The target is a universal stress protein family member from Actinomycetes, possibly a single domain of the full protein.

Target sequence: MSVLVAYSNTTEGRAALQHGIRLAELEDIPVVAFDFDTPTTRDDRGIDPPHREGDDAGTVRWIGRRKDDPDAADELLDTSEEIGATTIVVGIRRRSAVGKLLLGSNAQRILLGADVPVLAVKADTHDH

Starting sequence of the 69-residue minibinder: MEYKGYTIKVEYDEKTEIAYFYIYDKNGKQVYDPPQVAVVIKKSFSEEEIRESIERGIELSKFIIDLLQ

Modelled complex:
Amino acid sequence: MSVLVAYSNTTEGRAALQHGIRLAELEDIPVVAFDFDTPTTRDDRGIDPPHREGDDAGTVRWIGRRKDDPDAADELLDTSEEIGATTIVVGIRRRSAVGKLLLGSNAQRILLGADVPVLAVKADTHDH
Amino acid sequence: MEYKGYTIKVEYDEKTEIAYFYIYDKNGKQVYDPPQVAVVIKKSFSEEEIRESIERGIELSKFIIDLLQ
């Protein structure tokens, strides 16, 4: 059982990571971060953390992508089944006028394809 | 439903099969726009799967509320 984070090097992707870490701590389960920005050819798909924060103190398993967009989102969904993810965390951008989620192409594909709850997090930005 | 003075409201979009969980403060003001919790509930889900999905969405909404503390 794991929390799976759809990570990217964006404000919303970093927020998704932070929320995923906190959720995993609350539920006492591991967190896996799938980095859409880092390709890998390694058999174990492992990559170095894309940043040097202390959140990698043994709590986050980082994996890279093997496929390019849009197929990388399908790869994340396959990973979710493989690791038995209970929640997928994605980053979203704010929509100022409409009230519906504004999703990037990866996040939209993840939401529509996931068989587990998706937690959509917004970056901690003021919206006025 | 209420949690620590916040109200959690669920809206289901039948076209996308997505349940959105909205959080309102004690004054009725929406805390996040867009909502931060979305759960897919497919029409093929059993009653148990639907119940579990709603419960999980509520748990995630409470998790978000606790981060505001």
């Amino acid at each position: 059982m794991s929390v799976l984070v759809a990570y990217s090097n964006t404000t919303e992707g970093r927020a998704a990571l932070q929320h995923g870490i906190r959720l995993a701590e609350l539920e006492d389960i591991p967190v896996v971060a799938f980095d859409f920005d880092t390709p890998t050819t390694r058999d174990d798909r492992g990559i170095d953390p894309p940043h040097r924060e202390g959140d990698d103190a043994g709590t986050v398993r980082w994996i890279g992508r093997r496929k390019d967009d849009p197929d990388a989102a399908d790869e994340l969904l396959d990973t979710s089944e493989e690791i038995g993810a209970t929640t997928i965390v994605v980053g979203i951008r704010r929509r100022s006028a409409v009230g519906k989620l504004l999703l990037g192409s990866n996040a939209q594909r993840i939401l529509l394809g996931a068989d587990v709850p998706v937690l959509a997090v917004k970056a901690d930005t003021h919206d006025h | 439903m209420e949690y620590k003075g916040y109200t959690i409201k669920v809206e289901y979009d039948e076209k996308t099969e997505i349940a959105y969980f909205y959080i309102y403060d004690k004054n009725g003001k929406q805390v996040y726009d867009p909502p931060q919790v979305a759960v897919v509930i497919k029409k093929s889900f059993s009653e148990e799967e639907i119940r579990e999905s709603i419960e999980r969405g509520i748990e995630l909404s409470k998790f978000i509320i606790d981060l505001l503390q």

The site centers on the target strand from V118 to V121 and the loop leading into it, A114 to P117. Around them lie target L111 and L112, a loop bearing K100 and L101, the strand residue T87, and a helical face running from H19 to E27. The binder meets this surface mainly with its third and fourth strands, nearby loops and its helix. All structures and binding changes here are computed by a model, not measured. Substitution positions always refer to the binder.

## Mutant 1: positions 16 and 64

In this binder, T to V at position 16 with I to N at position 64 is predicted to reduce binding. The binder's loop residue T16 only grazes target L112, while its helix residue I64 rests against target L119. The mutant has no reliable modelled pose. Placing a polar amide against leucine is a plausible cost, though the two substitutions cannot be separated. Neither is kept.

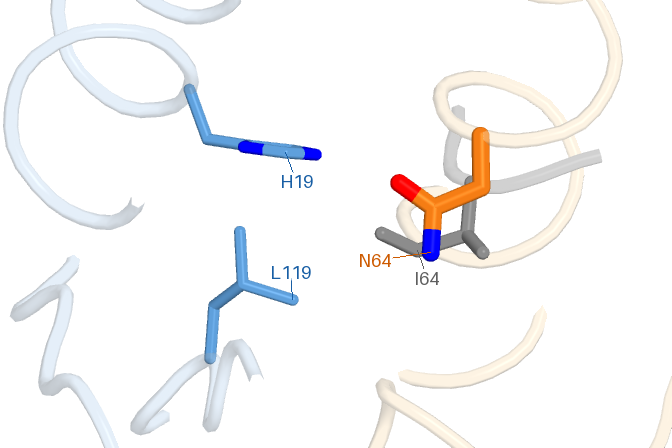
I to N at position 64 is shown near target H19 and L119, with the old side chain gray, the new one orange and target residues blue. In every panel, a dashed line is a polar contact in that particular model; a bond that most other predictions lack is treated as absent in the text.

## Mutant 2: positions 35 and 38

P to D at position 35 with A to Q at position 38 probably makes a worse binder, by the model's estimate. Binder P35 sits in a loop at the fringe of target I92 and L101, and binder A38 pairs its strand backbone with target V118. The mutant cannot be placed with confidence. Losing proline may loosen the approach to that pairing, but this is inference. The starting design stays.

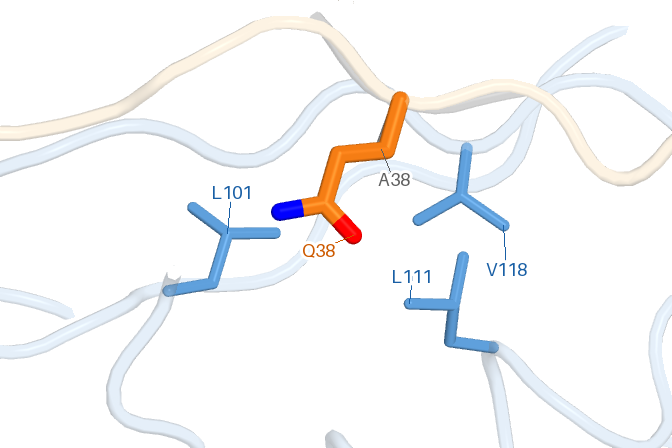
A to Q at position 38 is laid onto the earlier pose, beside target L101, L111 and V118.

## Mutant 3: positions 18 and 60

Should the binder carry I to N at position 18 and L to W at position 60, its affinity is expected to fall. I18, on the binder's third strand, contacts target L111, and L60, on its helix, lies against target L23 and T87. No dependable pose emerges. Asparagine may be too polar for the first spot, or tryptophan too bulky for the second. Both are dropped.

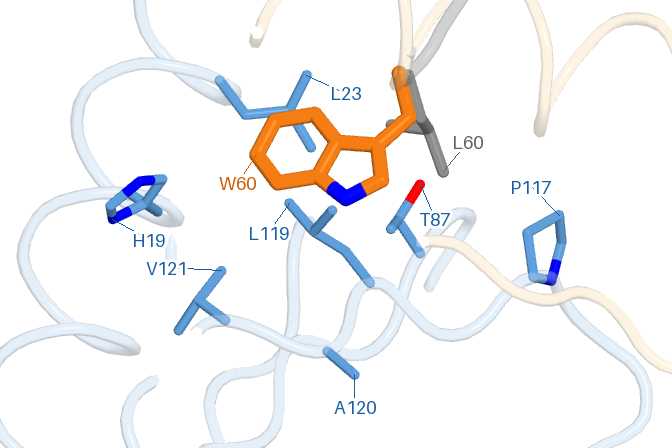
L to W at position 60 is laid onto the earlier pose, among target L23, T87, P117 and L119.

## Mutant 4: positions 18 and 38

From what the model says, I to M at position 18 with A to M at position 38 likely has little effect on binding. Binder M18 largely lets go of target L111, while binder M38 picks it up and keeps the backbone bond to target V118. Binder Y20 loses target L101. The gains and losses may roughly cancel, and the starting design remains the best design so far.

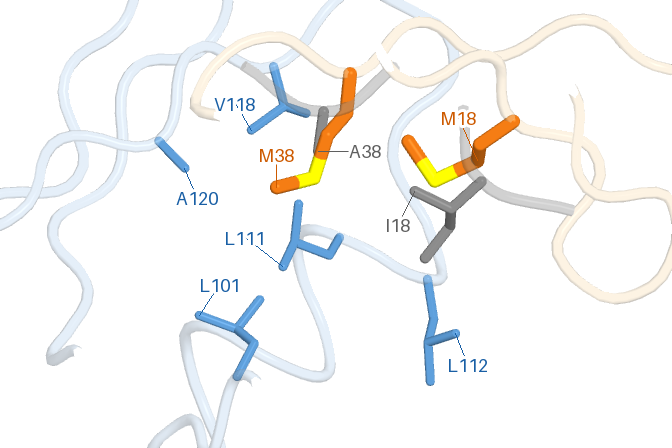
I to M at position 18 and A to M at position 38 appear with target L101, L111 and V118.

## Mutant 5: positions 40 and 53

For V to P at position 40 with S to N at position 53, the computed call is far better. On the fourth strand, V40 contacted target L111, whereas P40 lies against target A114, D115 and V116. On the helix, S53 had no stable partner, and the longer N53 hydrogen bonds to the backbone of target D115.

Binder T16 also gains contact with target L112, and binder D33 and Q36 add hydrogen bonds to target K122 and A120, respectively. Holding the target loop from both strand and helix may explain the gain. Both substitutions are carried forward.

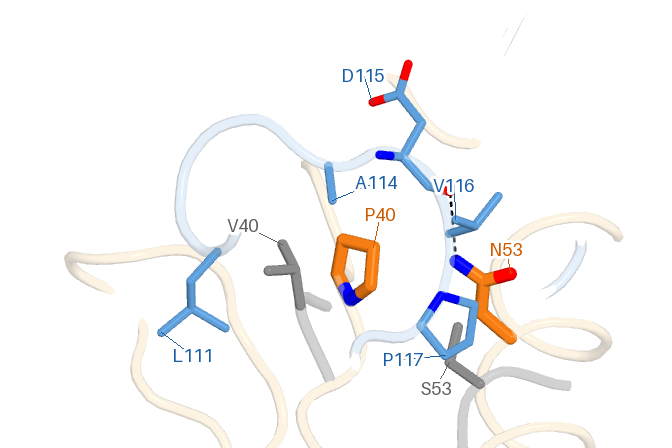
V to P at position 40 and S to N at position 53 appear with target L111 and A114 to P117.

## Mutant 6: positions 36 and 42

In this binder, Q to M at position 36 with K to N at position 42 lowers predicted binding. Both are loop positions. M36 keeps the backbone pairing with target A120 and reaches target V121, but lacks glutamine's extra hydrogen bond. K42 formed a salt bridge with target D115 and bonded to the backbone of target G113 and A114; the shorter, neutral N42 holds none of these. The lost polar contacts probably outweigh the added packing, and mutant 5 stays.

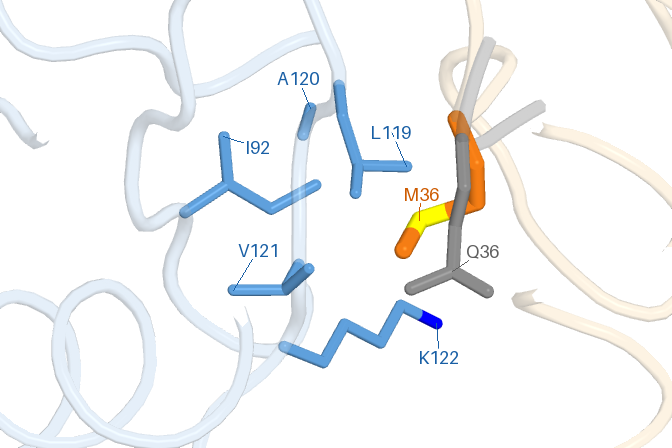
Q to M at position 36 is shown with target A120, V121 and K122.

## Mutant 7: positions 40 and 63

With P to D at position 40 and F to L at position 63, affinity is expected to fall sharply. The binder adopts a different pose. Its D40 leaves the target loop and hydrogen bonds to target H19. Its F63 had covered target R22, L23, L26 and L119, while L63 merely brushes target L103 and L111. The new bond apparently cannot repay the lost packing, and neither substitution is kept.

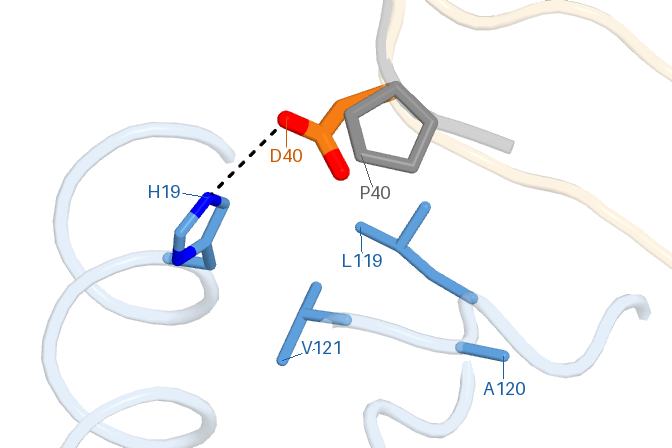
P to D at position 40 appears near target H19 and L119 to V121, with the old binder laid onto the new pose.

## Mutant 8: positions 60 and 63

According to the model, L to Y at position 60 with F to V at position 63 likely diminishes binding greatly. Binder Y60 hydrogen bonds to target T87 and reaches P117, but gives up L23. The small V63 retains only a glancing contact with target L26, and binder T16 and Q36 lose contacts too. Uncovering the target helix is a likely cause. Mutant 5 stands.

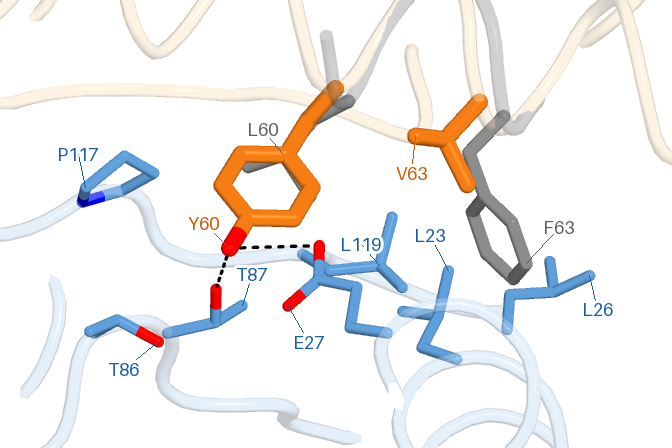
L to Y at position 60 and F to V at position 63 appear with target L23, L26, T87 and P117.

## Mutant 9: positions 36 and 40

For Q to Y at position 36 with P to V at position 40, the prediction is far worse. Binder Y36 keeps only the backbone pairing with target A120, V40 scarcely reaches target A114, and binder D33 loses its bond to target K122. Binder N53 is still present, so it does not secure the earlier gain against these changes. Both are dropped.

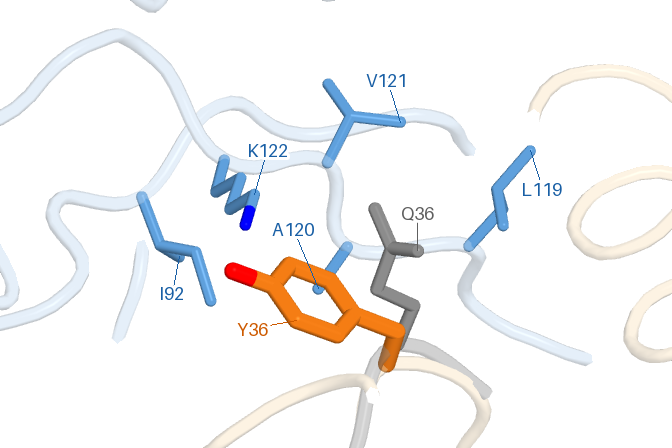
Q to Y at position 36 is shown with target I92 and L119 to K122.

## Mutant 10: positions 18 and 33

I to V at position 18 with D to V at position 33 is predicted to reduce binding. The shorter V18 nearly loses target L111. In the binder's loop, V33 preserves the backbone hydrogen bond to target K122. Thinner packing at position 18 may be responsible, although removing aspartate's charge could also matter. Neither is kept.

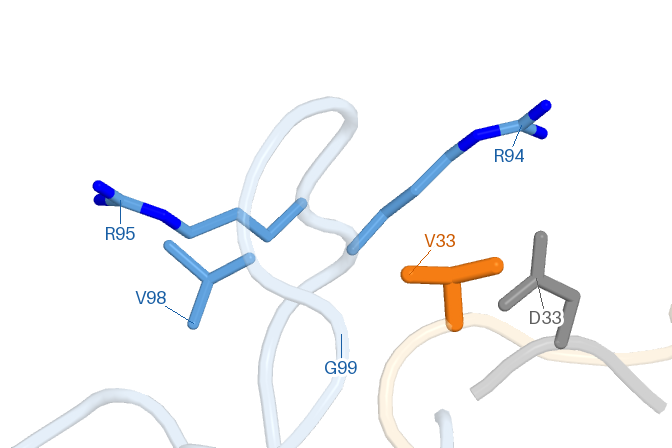
D to V at position 33 is shown with target R94, R95, V98 and G99.

## Mutant 11: positions 39 and 63

In this binder, V to N at position 39 with F to Y at position 63 weakens modelled binding. N39, on the fourth strand, still contacts target P117. Y63 keeps phenylalanine's partners and adds packing and a hydrogen bond with target H19. These local contacts do not explain the decline, though binder T16 and D33 lose their holds on target L112 and K122. Mutant 5 remains the best design so far.

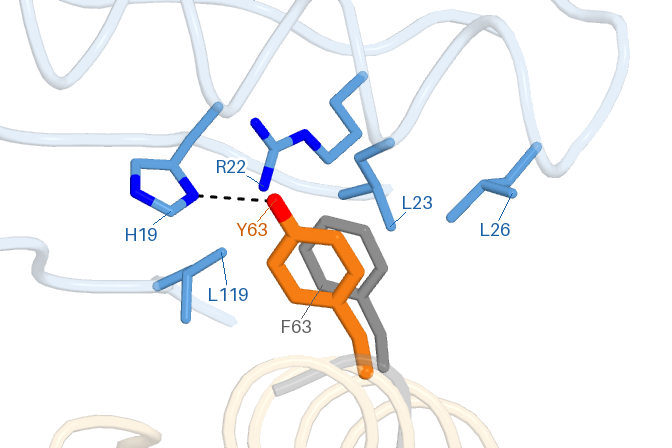
F to Y at position 63 is shown with target H19, R22, L23, L26 and L119.

## Mutant 12: positions 37 and 42

V to E at position 37 with K to E at position 42 probably makes a far worse binder, as computed. E37, on the fourth strand, contacts target L119 more fully than valine did. E42, however, replaces the salt bridge to target D115 with a nearby like charge, which presumably repels. Binder Y32 gains target K122, while binder D33 and Q36 lose contacts. Both substitutions are dropped.

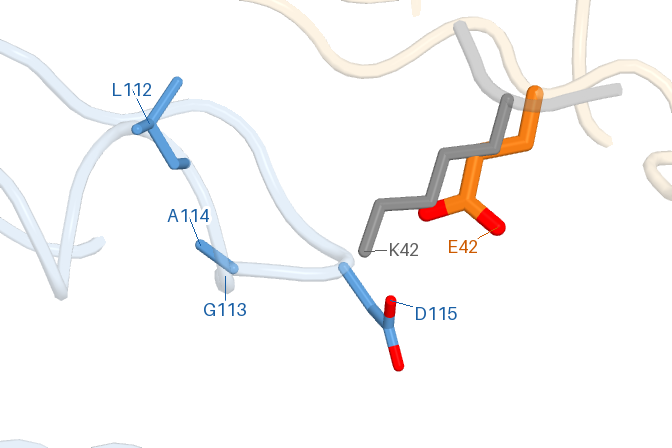
K to E at position 42 is shown with target G113, A114 and D115.

## Mutant 13: positions 39 and 40

Should the binder carry V to M at position 39 and P to I at position 40, its predicted affinity rises. M39 keeps contact with target P117, while I40 trades the target loop for the hydrophobic L112. Binder N53 gains packing against target P117, although binder T16 and I18 lose target L112 and L111. The strand may sit more favorably this way, but neither substitution can be credited alone. This becomes the best design so far.

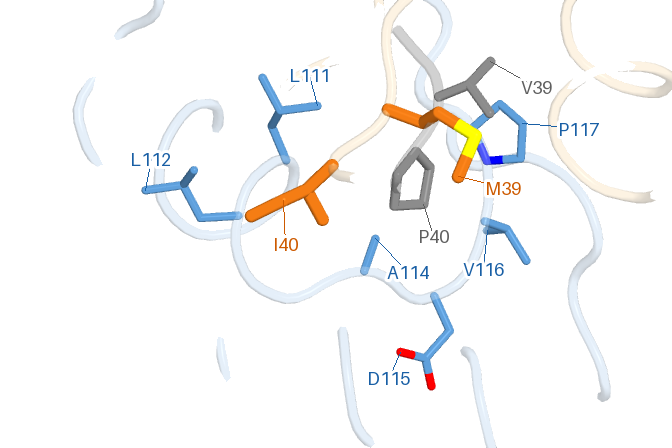
V to M at position 39 and P to I at position 40 appear with target L111, L112 and A114 to P117.

## Mutant 14: positions 40 and 59

From what the model says, I to P at position 40 with E to R at position 59 likely causes a large loss of binding. On the helix, E59 had no lasting contact, and R59 forms a salt bridge with target E27. P40 swaps target L112 for A114, and binder I18 regains target L111. Meanwhile binder K42 loses its bond to target G113, and binder F45 and N53 lose their holds on target D115. A looser grip on that loop may outweigh the new bridge. Mutant 13 stays.

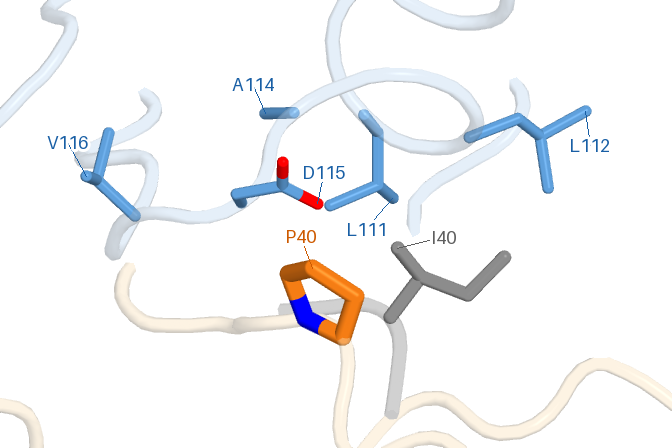
I to P at position 40 is shown with target L112, A114 and D115.

## Mutant 15: positions 40 and 64

For I to A at position 40 with I to L at position 64, the model's call is better. A40 still contacts target L112, and L64 still contacts target L119. The gains appear elsewhere: binder I18 recovers target L111, and binder K42 bonds to the backbone of target A114. Together the substitutions may let the binder settle more closely. Both are carried forward.

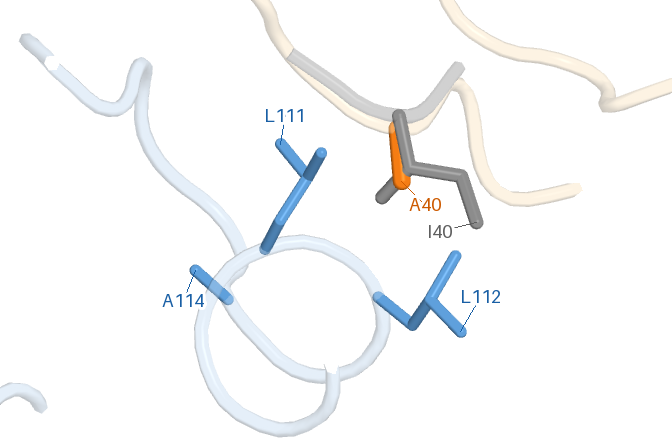
I to A at position 40 is shown with target L111, L112 and A114.

## Mutant 16: positions 13 and 60

In this binder, D to E at position 13 with L to Q at position 60 is predicted to reduce binding greatly. D13, on the second strand, only skims target K100, whereas L60 sits against target L23 and T87. The mutant's pose is uncertain. A polar glutamine in that packed spot seems a likelier cause than the conservative change at the rim. Neither is kept.

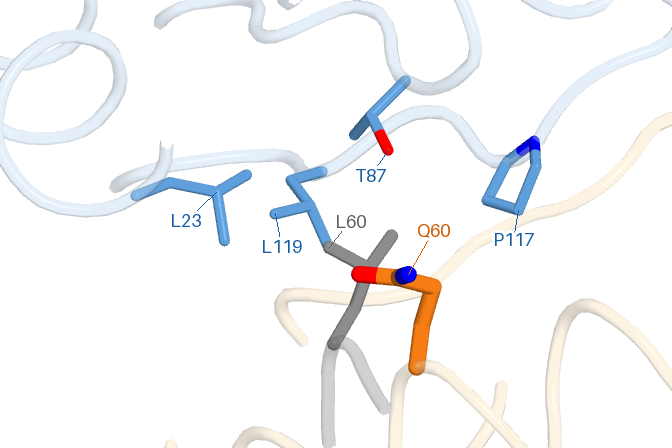
L to Q at position 60 is shown with target L23, T87, P117 and L119.

## What the predictions favor

Mutant 15 is the best design overall, with a confidently modelled interface and far better predicted binding than the start. It differs from the start by M39, A40, N53 and L64.

Final sequence: MEYKGYTIKVEYDEKTEIAYFYIYDKNGKQVYDPPQVAMAIKKSFSEEEIRENIERGIELSKFLIDLLQ

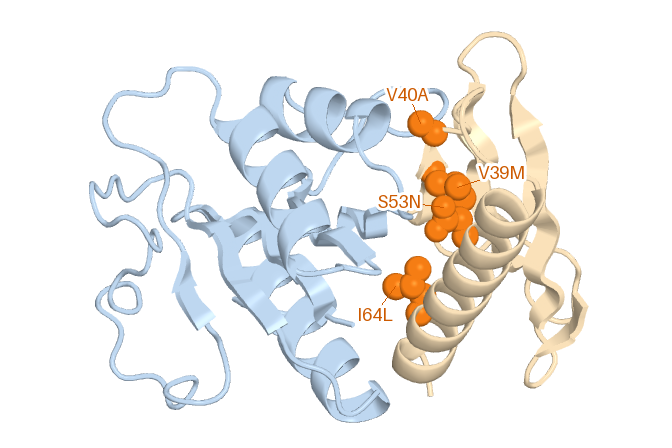
The final complex has the target in pale blue and the binder in pale orange, with side chains that differ from the start as orange spheres.

The predictions favor a binder whose backbone at positions 36 and 38 pairs with target A120 and V118, flanked by nonpolar contacts: binder I18 on target L111 and L112, and binder M39 on target P117. The target loop around D115 suits polar partners, namely a positive lysine at binder position 42 and an asparagine at 53. Position 40 depends on its context. Proline, isoleucine and alanine each appear in an improvement, yet proline also appears in a large loss.

On the binder helix, the favored set is L60 against target L23 and T87, the aromatic F63 across the target helix, and an aliphatic residue at 64 against target L119. Binder R56 bridges to target E27 but is never varied.

Because every mutant pairs two substitutions, rules for single positions remain inferences. With that limit, the predictions argue against an acid at binder position 40 or 42, polar or bulky aromatic replacements at 60, smaller side chains at 18 or 63, and asparagine at 18 or 64. They also disfavor gaining a hydrogen bond or salt bridge at the cost of the existing hold on the target's loop and helix.